# Fitting a nanobody to a helix and a strand

The site on acylphosphatase from Lactobacillus selangorensis poses a mixed chemical problem. A helix lies beside a β-strand, and both intersperse charged side chains with greasy ones. A binder must cover hydrocarbon without leaving polar groups unpartnered.

Target: MKMTQKAVSMKVTGIVQGVGFRWVAQRIANQLHLNGFVRNNPDGTVYTEVVGAEADVNKYIEMISGGPSPSSRVDHVEIHTLNPLPDYKEFKVTF

Starting nanobody: QVQLVESGGGLAKPGGSLRLSCVATGTIFRILTAGWYRQAPGKDRELVAEIDSGGSTKYADSVKGRFTISRDDAKNAVYLQMSDLKSEDTAVYYCNIKAMVRSGDVITITPYWGQGTRVTVSS

In silico complex, binder last:
Amino acid sequence: MKMTQKAVSMKVTGIVQGVGFRWVAQRIANQLHLNGFVRNNPDGTVYTEVVGAEADVNKYIEMISGGPSPSSRVDHVEIHTLNPLPDYKEFKVTF
Amino acid sequence: QVQLVESGGGLAKPGGSLRLSCVATGTIFRILTAGWYRQAPGKDRELVAEIDSGGSTKYADSVKGRFTISRDDAKNAVYLQMSDLKSEDTAVYYCNIKAMVRSGDVITITPYWGQGTRVTVSS
Repeated sequence: MKMTQKAVSMKVTGIVQGVGFRWVAQRIANQLHLNGFVRNNPDGTVYTEVVGAEADVNKYIEMISGGPSPSSRVDHVEIHTLNPLPDYKEFKVTF
Repeated sequence: QVQLVESGGGLAKPGGSLRLSCVATGTIFRILTAGWYRQAPGKDRELVAEIDSGGSTKYADSVKGRFTISRDDAKNAVYLQMSDLKSEDTAVYYCNIKAMVRSGDVITITPYWGQGTRVTVSS
């Protein structure tokens, strides 16, 4: 069951830059044993990709979508399934 | 296209009960967070109750012990059981749902609001 692997990309719109969002996303991903990355986009959105067990990826989606940091507000999330699965070895905050 | 249909409001006496329902129609893959807000005349909209996807709940202090939020994911429905109603509960009640919607190969997550259902509590 947890052996099923899944990868998604997420584009997160809202009050999501300058509010600690990327660092909380990294903490969540590490807690869920997910690899990937998170970055700020020039248009003010946050972009993230994660790969791991499907249940953990789904939990990441839920936690990120709820506005994971106290100062953030998530207004919209666009999610795509990634195929083939990316071969990330860790979860990075990129700039 | 997603629409929220609220029902169950109306007139009640102090000490009475009402059950609000909010049913999401359209293409919903999954409800994440749902809640009820209310707005009395001349006042700001305030949170009444909230329930997350795991079933954890949060209530305004003014309604704790009297109101119960619940969800039925099979019906894409959220409920507010209101008991021991007081005149201070008079307001328009709004359902709020953050939901996953499938559109082709893409899933989006967006908050949705109901149109409001009026609750009046008077002797």

Every structure here is predicted, and each mutation's effect is inferred from computation rather than measured. Numbering is sequential along each chain, not by an antibody scheme.

Initially, the binder's CDR3 loop runs along the target strand (Val74 to His80), while CDR2 reaches Glu62 on the target helix (Asn58 to Gly66). Each design is built from the best design so far and compared with it. Only improvements are carried forward.

## Design 1

Q: Binder Leu32, in CDR1, has no steady target contact, and Asp105, in CDR3, grazes target Ile79. What does L32Y + D105S do?

A: Predicted affinity decreases. The model cannot place the binder reliably, so no contacts explain the loss.

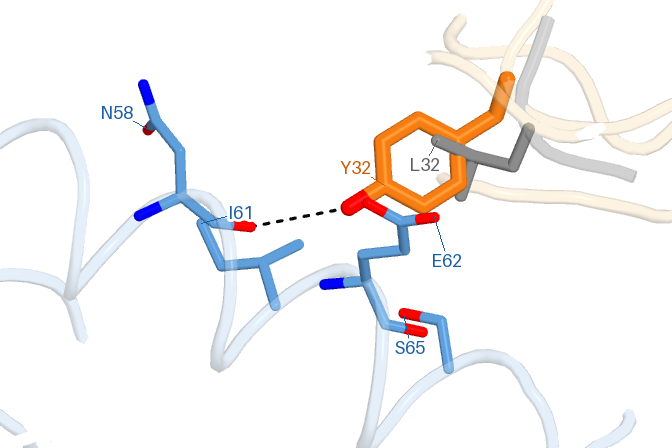
L32Y near target Asn58, Ile61, Glu62 and Ser65, with the old side chain gray, the new one orange and target residues blue. Each close-up shows one of several predicted models, with close polar atoms joined by dashes; the text counts only contacts that most of the models share.

## Design 2

Q: Binder Arg30 (CDR1) brushes target Glu62. Ile109 (CDR3) rests against target Ser65, Val77 and Ile79, with a backbone hydrogen bond to Val77. How does R30L + I109T fare?

A: It is predicted to diminish binding sharply, and the pose becomes uncertain. Threonine's hydroxyl may suit this greasy spot poorly, though losing arginine could also matter.

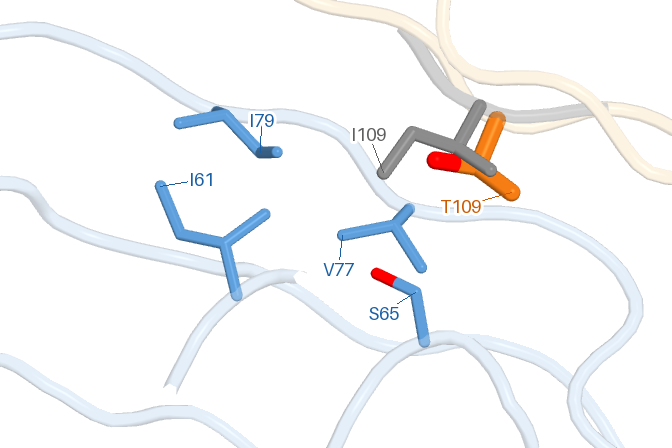
I109T with target Ile61, Ser65, Val77 and Ile79.

## Design 3

Q: In CDR3, Val106 lies against target Glu78 and His80, while Ile107 contacts target Ile79 and pairs with its backbone. What follows from V106W + I107V?

A: Predicted affinity falls steeply, with no dependable binding arrangement. Tryptophan may crowd the strand, or the shorter valine may cover Ile79 less well.

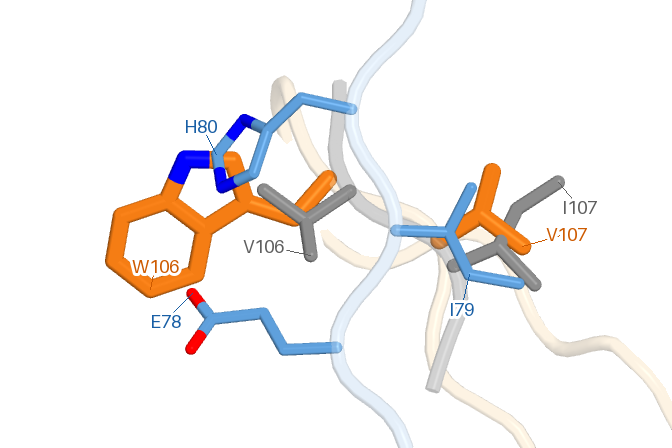
V106W + I107V with target Glu78, Ile79 and His80.

## Design 4

Q: Binder Ile107 and Ile109 both touch target Ile79 and make backbone bonds to the strand. What about I107L + I109V?

A: The pair is predicted to boost binding and becomes the best design so far. Both backbone bonds survive. Leu107 still covers Ile79, while Val109 touches Ser65 and Val77 but no longer Ile79. The two may share the space more comfortably, though neither can be credited alone.

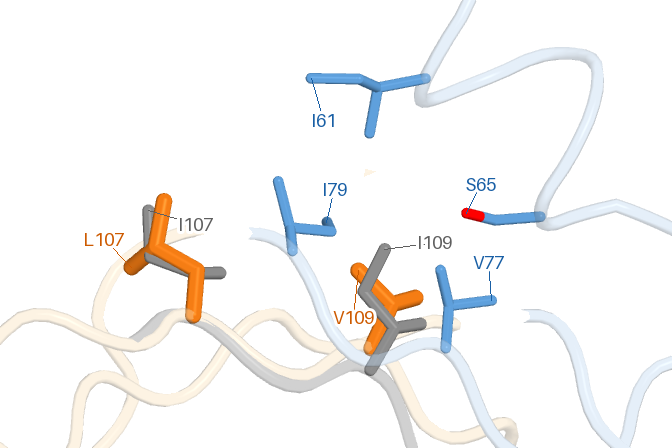
I107L + I109V with target Ile61, Ser65, Val77 and Ile79.

## Design 5

Q: Binder Leu32 now leans on target Glu62, and Leu107 on target Ile79. What is the effect of L32Y + L107I?

A: Predicted affinity drops markedly, and no clear pose emerges. Isoleucine branches closer to the backbone than leucine and may fit less well, but the tyrosine's role cannot be separated out.

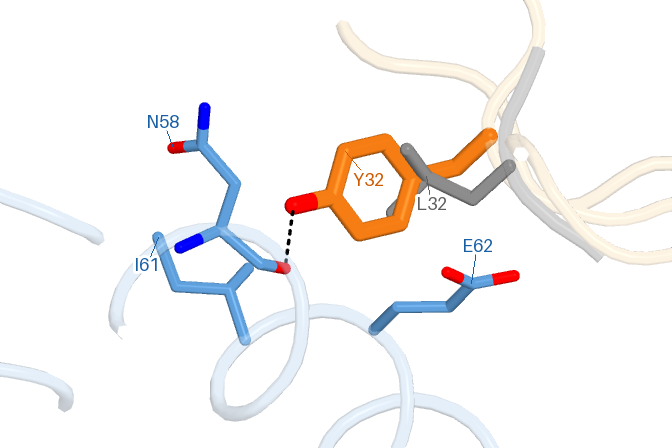
L32Y with target Asn58, Ile61 and Glu62.

## Design 6

Q: Binder Leu32, Val106 and Leu107 contact target Glu62, Glu78/His80 and Ile79, respectively. How does L32Y + V106Y + L107S compare?

A: Binding is predicted to diminish greatly, and the placement is unreliable. Serine offers Ile79 little hydrocarbon, and a ring at 106 may be too bulky.

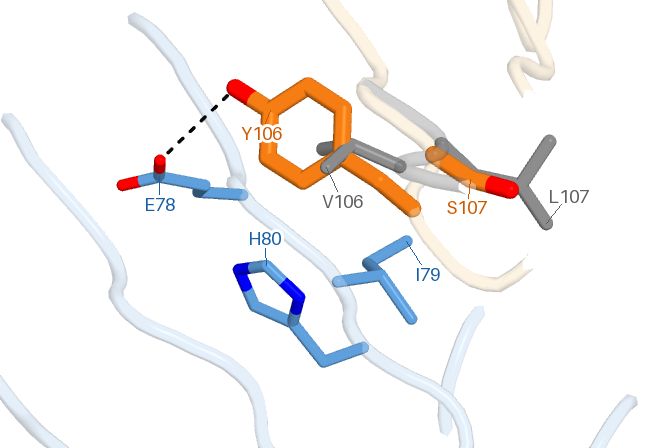
V106Y + L107S with target Glu78, Ile79 and His80.

## Design 7

Q: Binder Leu32 touches target Glu62. In CDR3, Lys98 now sits against target Gly66, and Ala99 has no stable contact. What does L32Y + K98R + A99V do?

A: Predicted affinity increases, making this the best design so far. Tyr32 covers target Ile61 as well as Glu62. Arg98 keeps Gly66 and hydrogen-bonds to the backbone of target Ser65 and Val74. Val99 makes no steady contact, and Val109 loses its packing against Val77.

The broader ring and arginine's hydrogen-bond donors plausibly help. Since L32Y also appears in designs 1, 5 and 6, its accompanying mutations evidently matter.

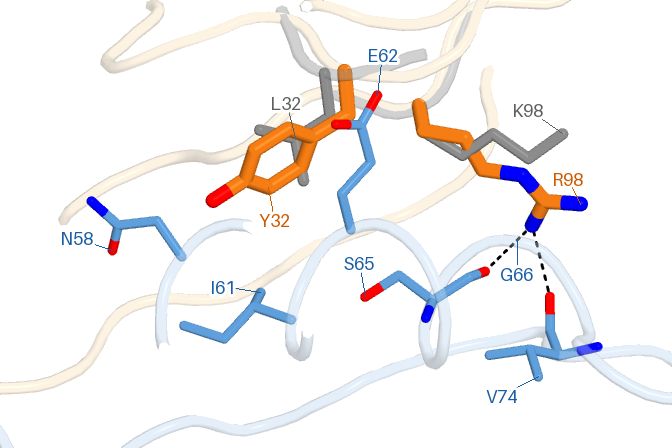
L32Y + K98R with target Asn58, Ile61, Glu62, Ser65, Gly66 and Val74.

## Design 8

Q: Along CDR3, Asp105 skims target Ile79 and His80, Val106 meets Glu78 and His80, and Thr108 meets His76. What comes of D105N + V106I + T108Y?

A: These mutations are predicted to boost binding, and all are kept. Tyr108 spans target His76 and Glu78, Ile106 retains valine's partners, and Asn105 only grazes Ile79. Fuller coverage of the strand may help, as may removing a negative charge near Glu78.

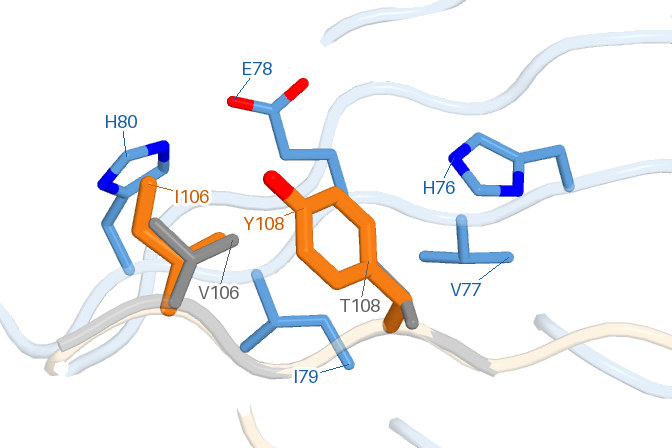
V106I + T108Y with target His76, Val77, Glu78, Ile79 and His80.

## Design 9

Q: Binder Ser53 (CDR2) hydrogen-bonds to target Glu62. Arg98 bonds to the Ser65 and Val74 backbone and touches Ser65 and Gly66, while Tyr108 covers His76 and Glu78. How does S53E + R98L + Y108M fare?

A: Predicted affinity rises, giving a new best design so far. Glu53 hydrogen-bonds to target Asn58 and keeps a backbone bond with Glu62, despite their like charges. Leu98 lies against Ser65 and Gly66 without arginine's bonds, and Met108 adds Val77 to its contacts.

Binder Tyr32 also gains packing and a hydrogen bond with Asn58. These gains apparently outweigh the losses, which include binder Thr110's bond to His76 and Pro111's packing on Asp75.

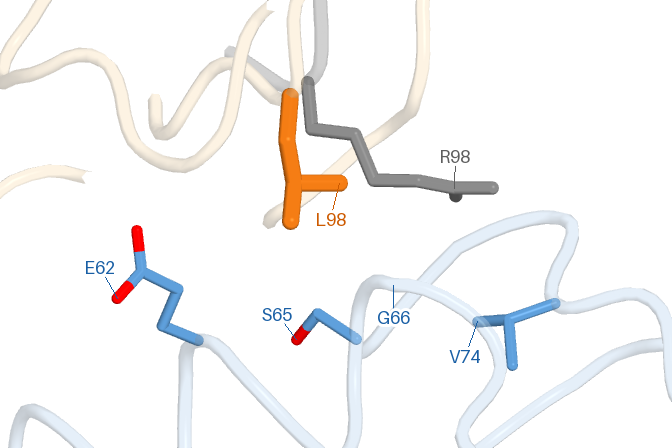
R98L with target Glu62, Ser65, Gly66 and Val74.

## Design 10

Q: Binder Arg30 grazes target Asn58, Tyr32 bonds to Asn58 and covers Ile61 and Glu62, and Leu107 holds Ile79. What happens with R30P + Y32R + L107I?

A: A large decrease in affinity is predicted, with no trustworthy pose. Arginine may replace the ring poorly, proline may distort CDR1, and isoleucine at 107 is again a suspect.

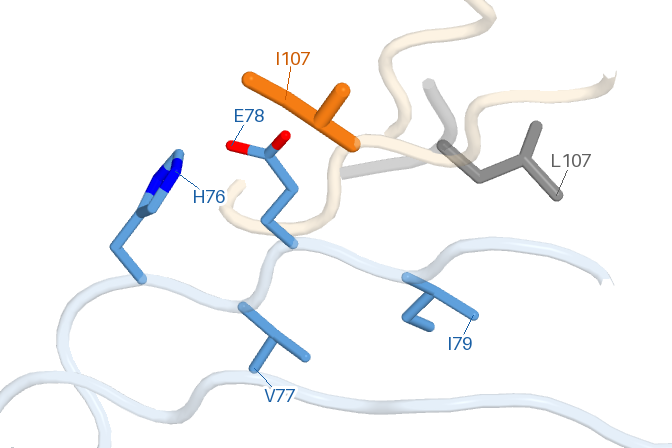
L107I with target His76, Val77, Glu78 and Ile79.

## Design 11

Q: Binder Val109 touches target Ser65 and pairs with Val77's backbone. Thr110 and Pro111 only skim the stretch from target Val74 to His76. What of V109I + T110P + P111D?

A: Predicted binding diminishes severely, and the binder's position is unresolved. Proline could disturb the paired strand, while aspartate could repel target Asp75.

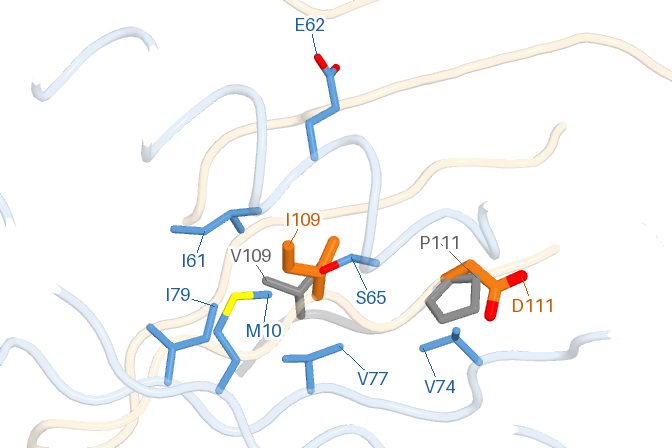
V109I + P111D, overlaid on the earlier design's pose, with target Ile61, Ser65, Val74, Val77 and Ile79.

## Design 12

Q: Binder Thr33 (CDR1) packs against and hydrogen-bonds to target Glu62. Met100 (CDR3) brushes Ile61 and Ile79, and Val109 adjoins Ser65. How does T33H + M100W + V109H perform?

A: Affinity is predicted to decrease substantially. No reliable complex is modelled, but three added rings could overcrowd the interface, and Thr33's hydroxyl is gone.

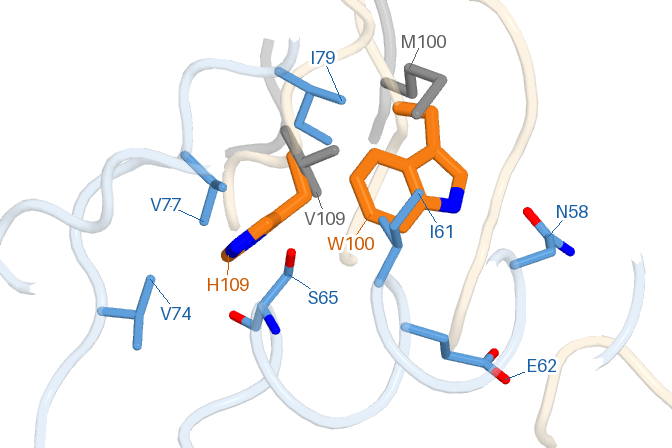
M100W + V109H, overlaid on the earlier design's pose, with target Ile61, Glu62, Ser65, Val77 and Ile79.

## Design 13

Q: Binder Tyr32 covers the target helix, Leu107 contacts Ile79, and Thr110 lightly touches Asp75 and His76. What does Y32R + L107Y + T110L yield?

A: It is predicted to diminish binding strongly, leaving the pose in doubt. Losing the ring at 32 or forcing one in at 107 could each be responsible.

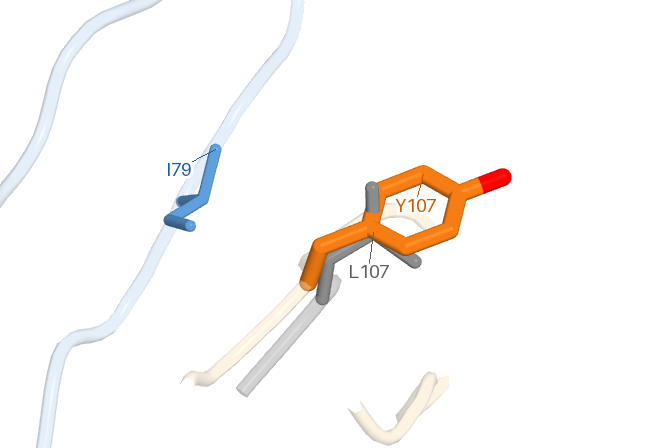
L107Y, overlaid on the earlier design's pose, with target Ile79.

## Design 14

Q: Binder Tyr32 and Thr33 hydrogen-bond to target Asn58 and Glu62, respectively, while Pro111 skims Val74 and Asp75. What follows from Y32Q + T33I + P111I?

A: Predicted affinity plunges, and the model settles on no clear placement. Glutamine lacks tyrosine's flat surface and isoleucine lacks threonine's hydroxyl, so the hold on the helix probably suffers.

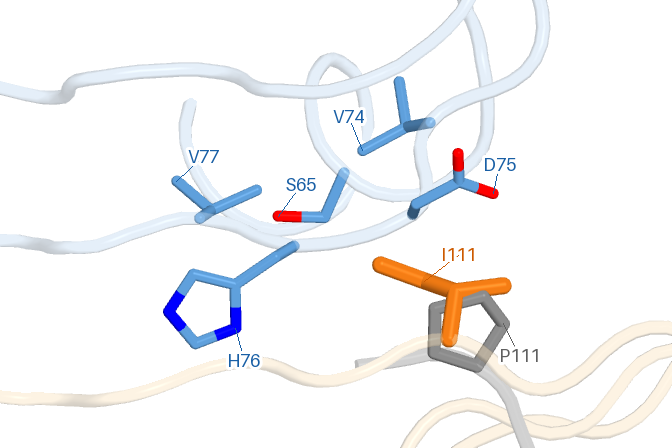
P111I with target Ser65, Val74, Asp75, His76 and Val77.

## Design 15

Q: Binder Thr33 engages target Glu62, Val109 sits by Ser65 and Val77, and Pro111 grazes Val74 and Asp75. How does T33N + V109Y + P111Y compare?

A: Predicted affinity decreases steeply, again without a credible pose. Tyrosine at 109 may be too large for the space between helix and strand, although the other mutations could contribute.

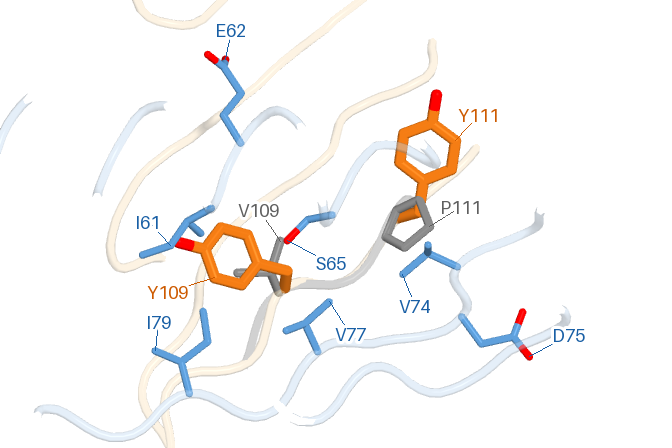
V109Y + P111Y, overlaid on the earlier design's pose, with target Ser65, Val74, Asp75, Val77 and Ile79.

## Design 16

Q: Binder Ile106 contacts target Glu78 and His80, and Val109 contacts Ser65 and Val77. What does I106V + V109I do?

A: The pair is predicted to diminish binding greatly. Val106 keeps the same partners, Ile109 reaches Ile79, and binder Glu50 gains a salt bridge to target Lys59 while nearing the like-charged Glu62. However, Tyr32 loses Asn58, and Thr33 loses its backbone bond with Glu62. The extra carbon at 109 may shift the binder against the helix.

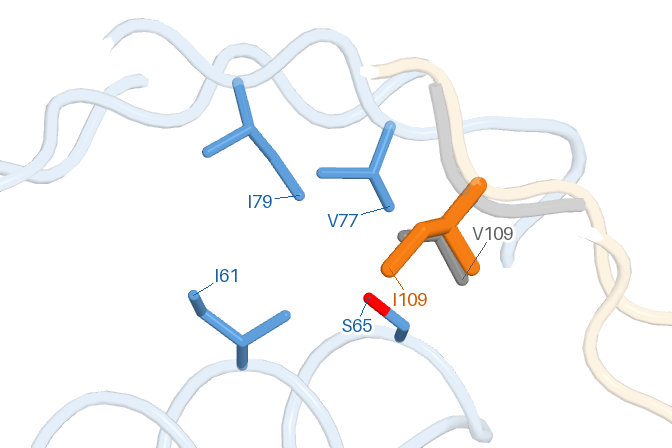
V109I with target Ile61, Ser65, Val77 and Ile79.

## Design 17

Q: Binder Tyr32 spans target Asn58, Ile61 and Glu62, and Val109 rests on Ser65. What is the result of Y32L + V109I?

A: Predicted affinity is far lower. Ile109 again reaches Ile79, but Leu32 touches only Glu62, and binder Glu53 also loses its bond to Asn58. The added strand contact apparently cannot repay these losses on the helix.

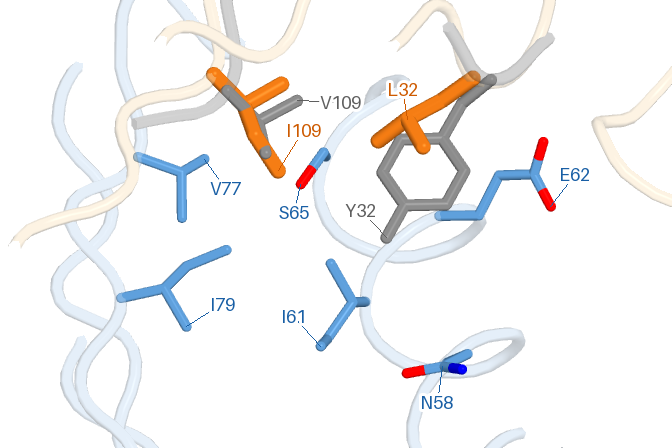
Y32L + V109I with target Asn58, Ile61, Glu62, Ser65, Val77 and Ile79.

## Design 18

Q: Binder Ile106, Leu107 and Val109 line the target strand from Val77 to His80. How does I106V + L107I + V109I fare?

A: Binding is predicted to diminish sharply. The backbone pairing holds, Ile109 reaches Ile79 and Leu98 gains Glu62, but Tyr32 loses Asn58 and Ile61. Like charges also approach: binder Glu50 to target Glu62, and binder Lys58 to target Lys59. V109I, shared with designs 16 and 17, is the common suspect, though it is never tested alone.

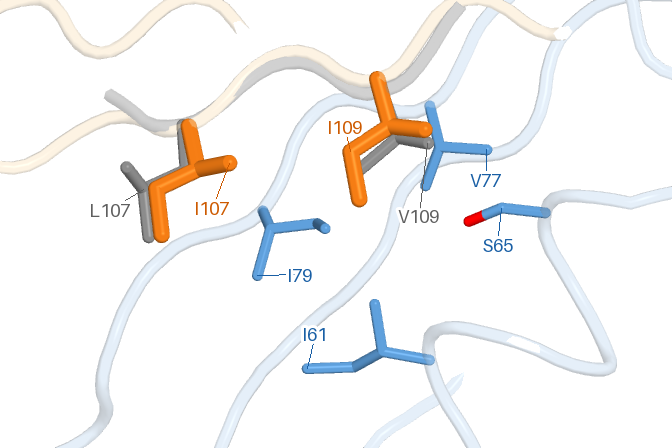
L107I + V109I with target Ile61, Ser65, Val77 and Ile79.

## Design 19

Q: Binder Asp52 (CDR2) forms a salt bridge with target Lys59 but lies near Glu62. Met100 brushes Ile61 and Ile79, and Pro111 brushes Val74 and Asp75. What about D52L + M100L + P111L?

A: Predicted affinity decreases by a wide margin. Leu52 touches Glu62 but cannot form the salt bridge, and the other new leucines find no steady partners. Binder Arg30 gains packing on Asn58, and Val109 on Ile79, yet Tyr32 and Glu53 both lose their hydrogen bonds to Asn58. The lost polar links probably outweigh any relief from repulsion.

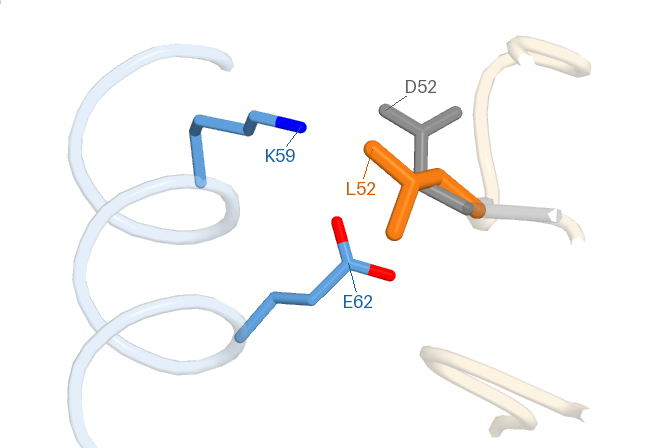
D52L with target Lys59 and Glu62.

## What this target wants

Design 9 is the best overall, with a confidently modelled interface and predicted affinity far above the start. It combines L32Y + S53E + K98L + A99V + D105N + V106I + I107L + T108M + I109V.

Its sequence: QVQLVESGGGLAKPGGSLRLSCVATGTIFRIYTAGWYRQAPGKDRELVAEIDEGGSTKYADSVKGRFTISRDDAKNAVYLQMSDLKSEDTAVYYCNILVMVRSGNILMVTPYWGQGTRVTVSS

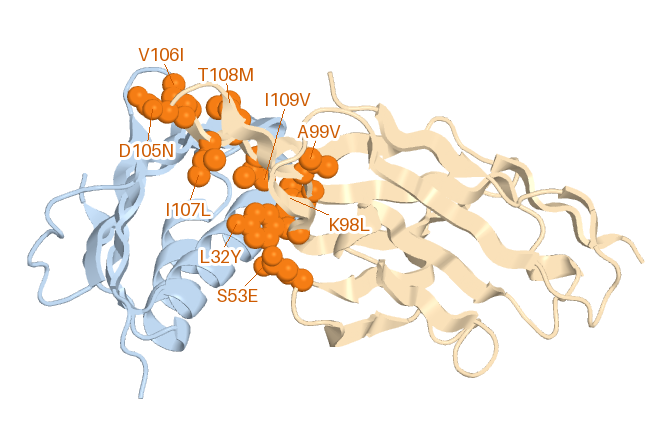
The final complex, with the target pale blue, the binder pale orange and side chains that differ from the start as orange spheres.

Along the strand, the predictions favor backbone pairing dressed with moderately sized hydrophobic side chains. Binder Leu107 pairs with target Ile79 and a compact Val109 with Val77, while Ile106 and flexible Met108 cover the stretch from His76 to His80.

On the helix, they favor an aromatic hydrogen-bonding Tyr32 over target Asn58, Ile61 and Glu62, and a small hydroxyl-bearing Thr33 at Glu62. Acidic Asp52 and Glu53 serve target Lys59 and Asn58, and hydrophobic Leu98 covers Ser65 and Gly66.

Because mutations always come in groups, these preferences remain inferences. The predictions argue against rings at binder 106, 107 or 109, larger or polar replacements for Val109, and giving up Leu107, Tyr32, Thr33 or the Asp52 salt bridge. Above all, they disfavor extra packing on the strand when it comes with lost hydrogen bonds to the helix.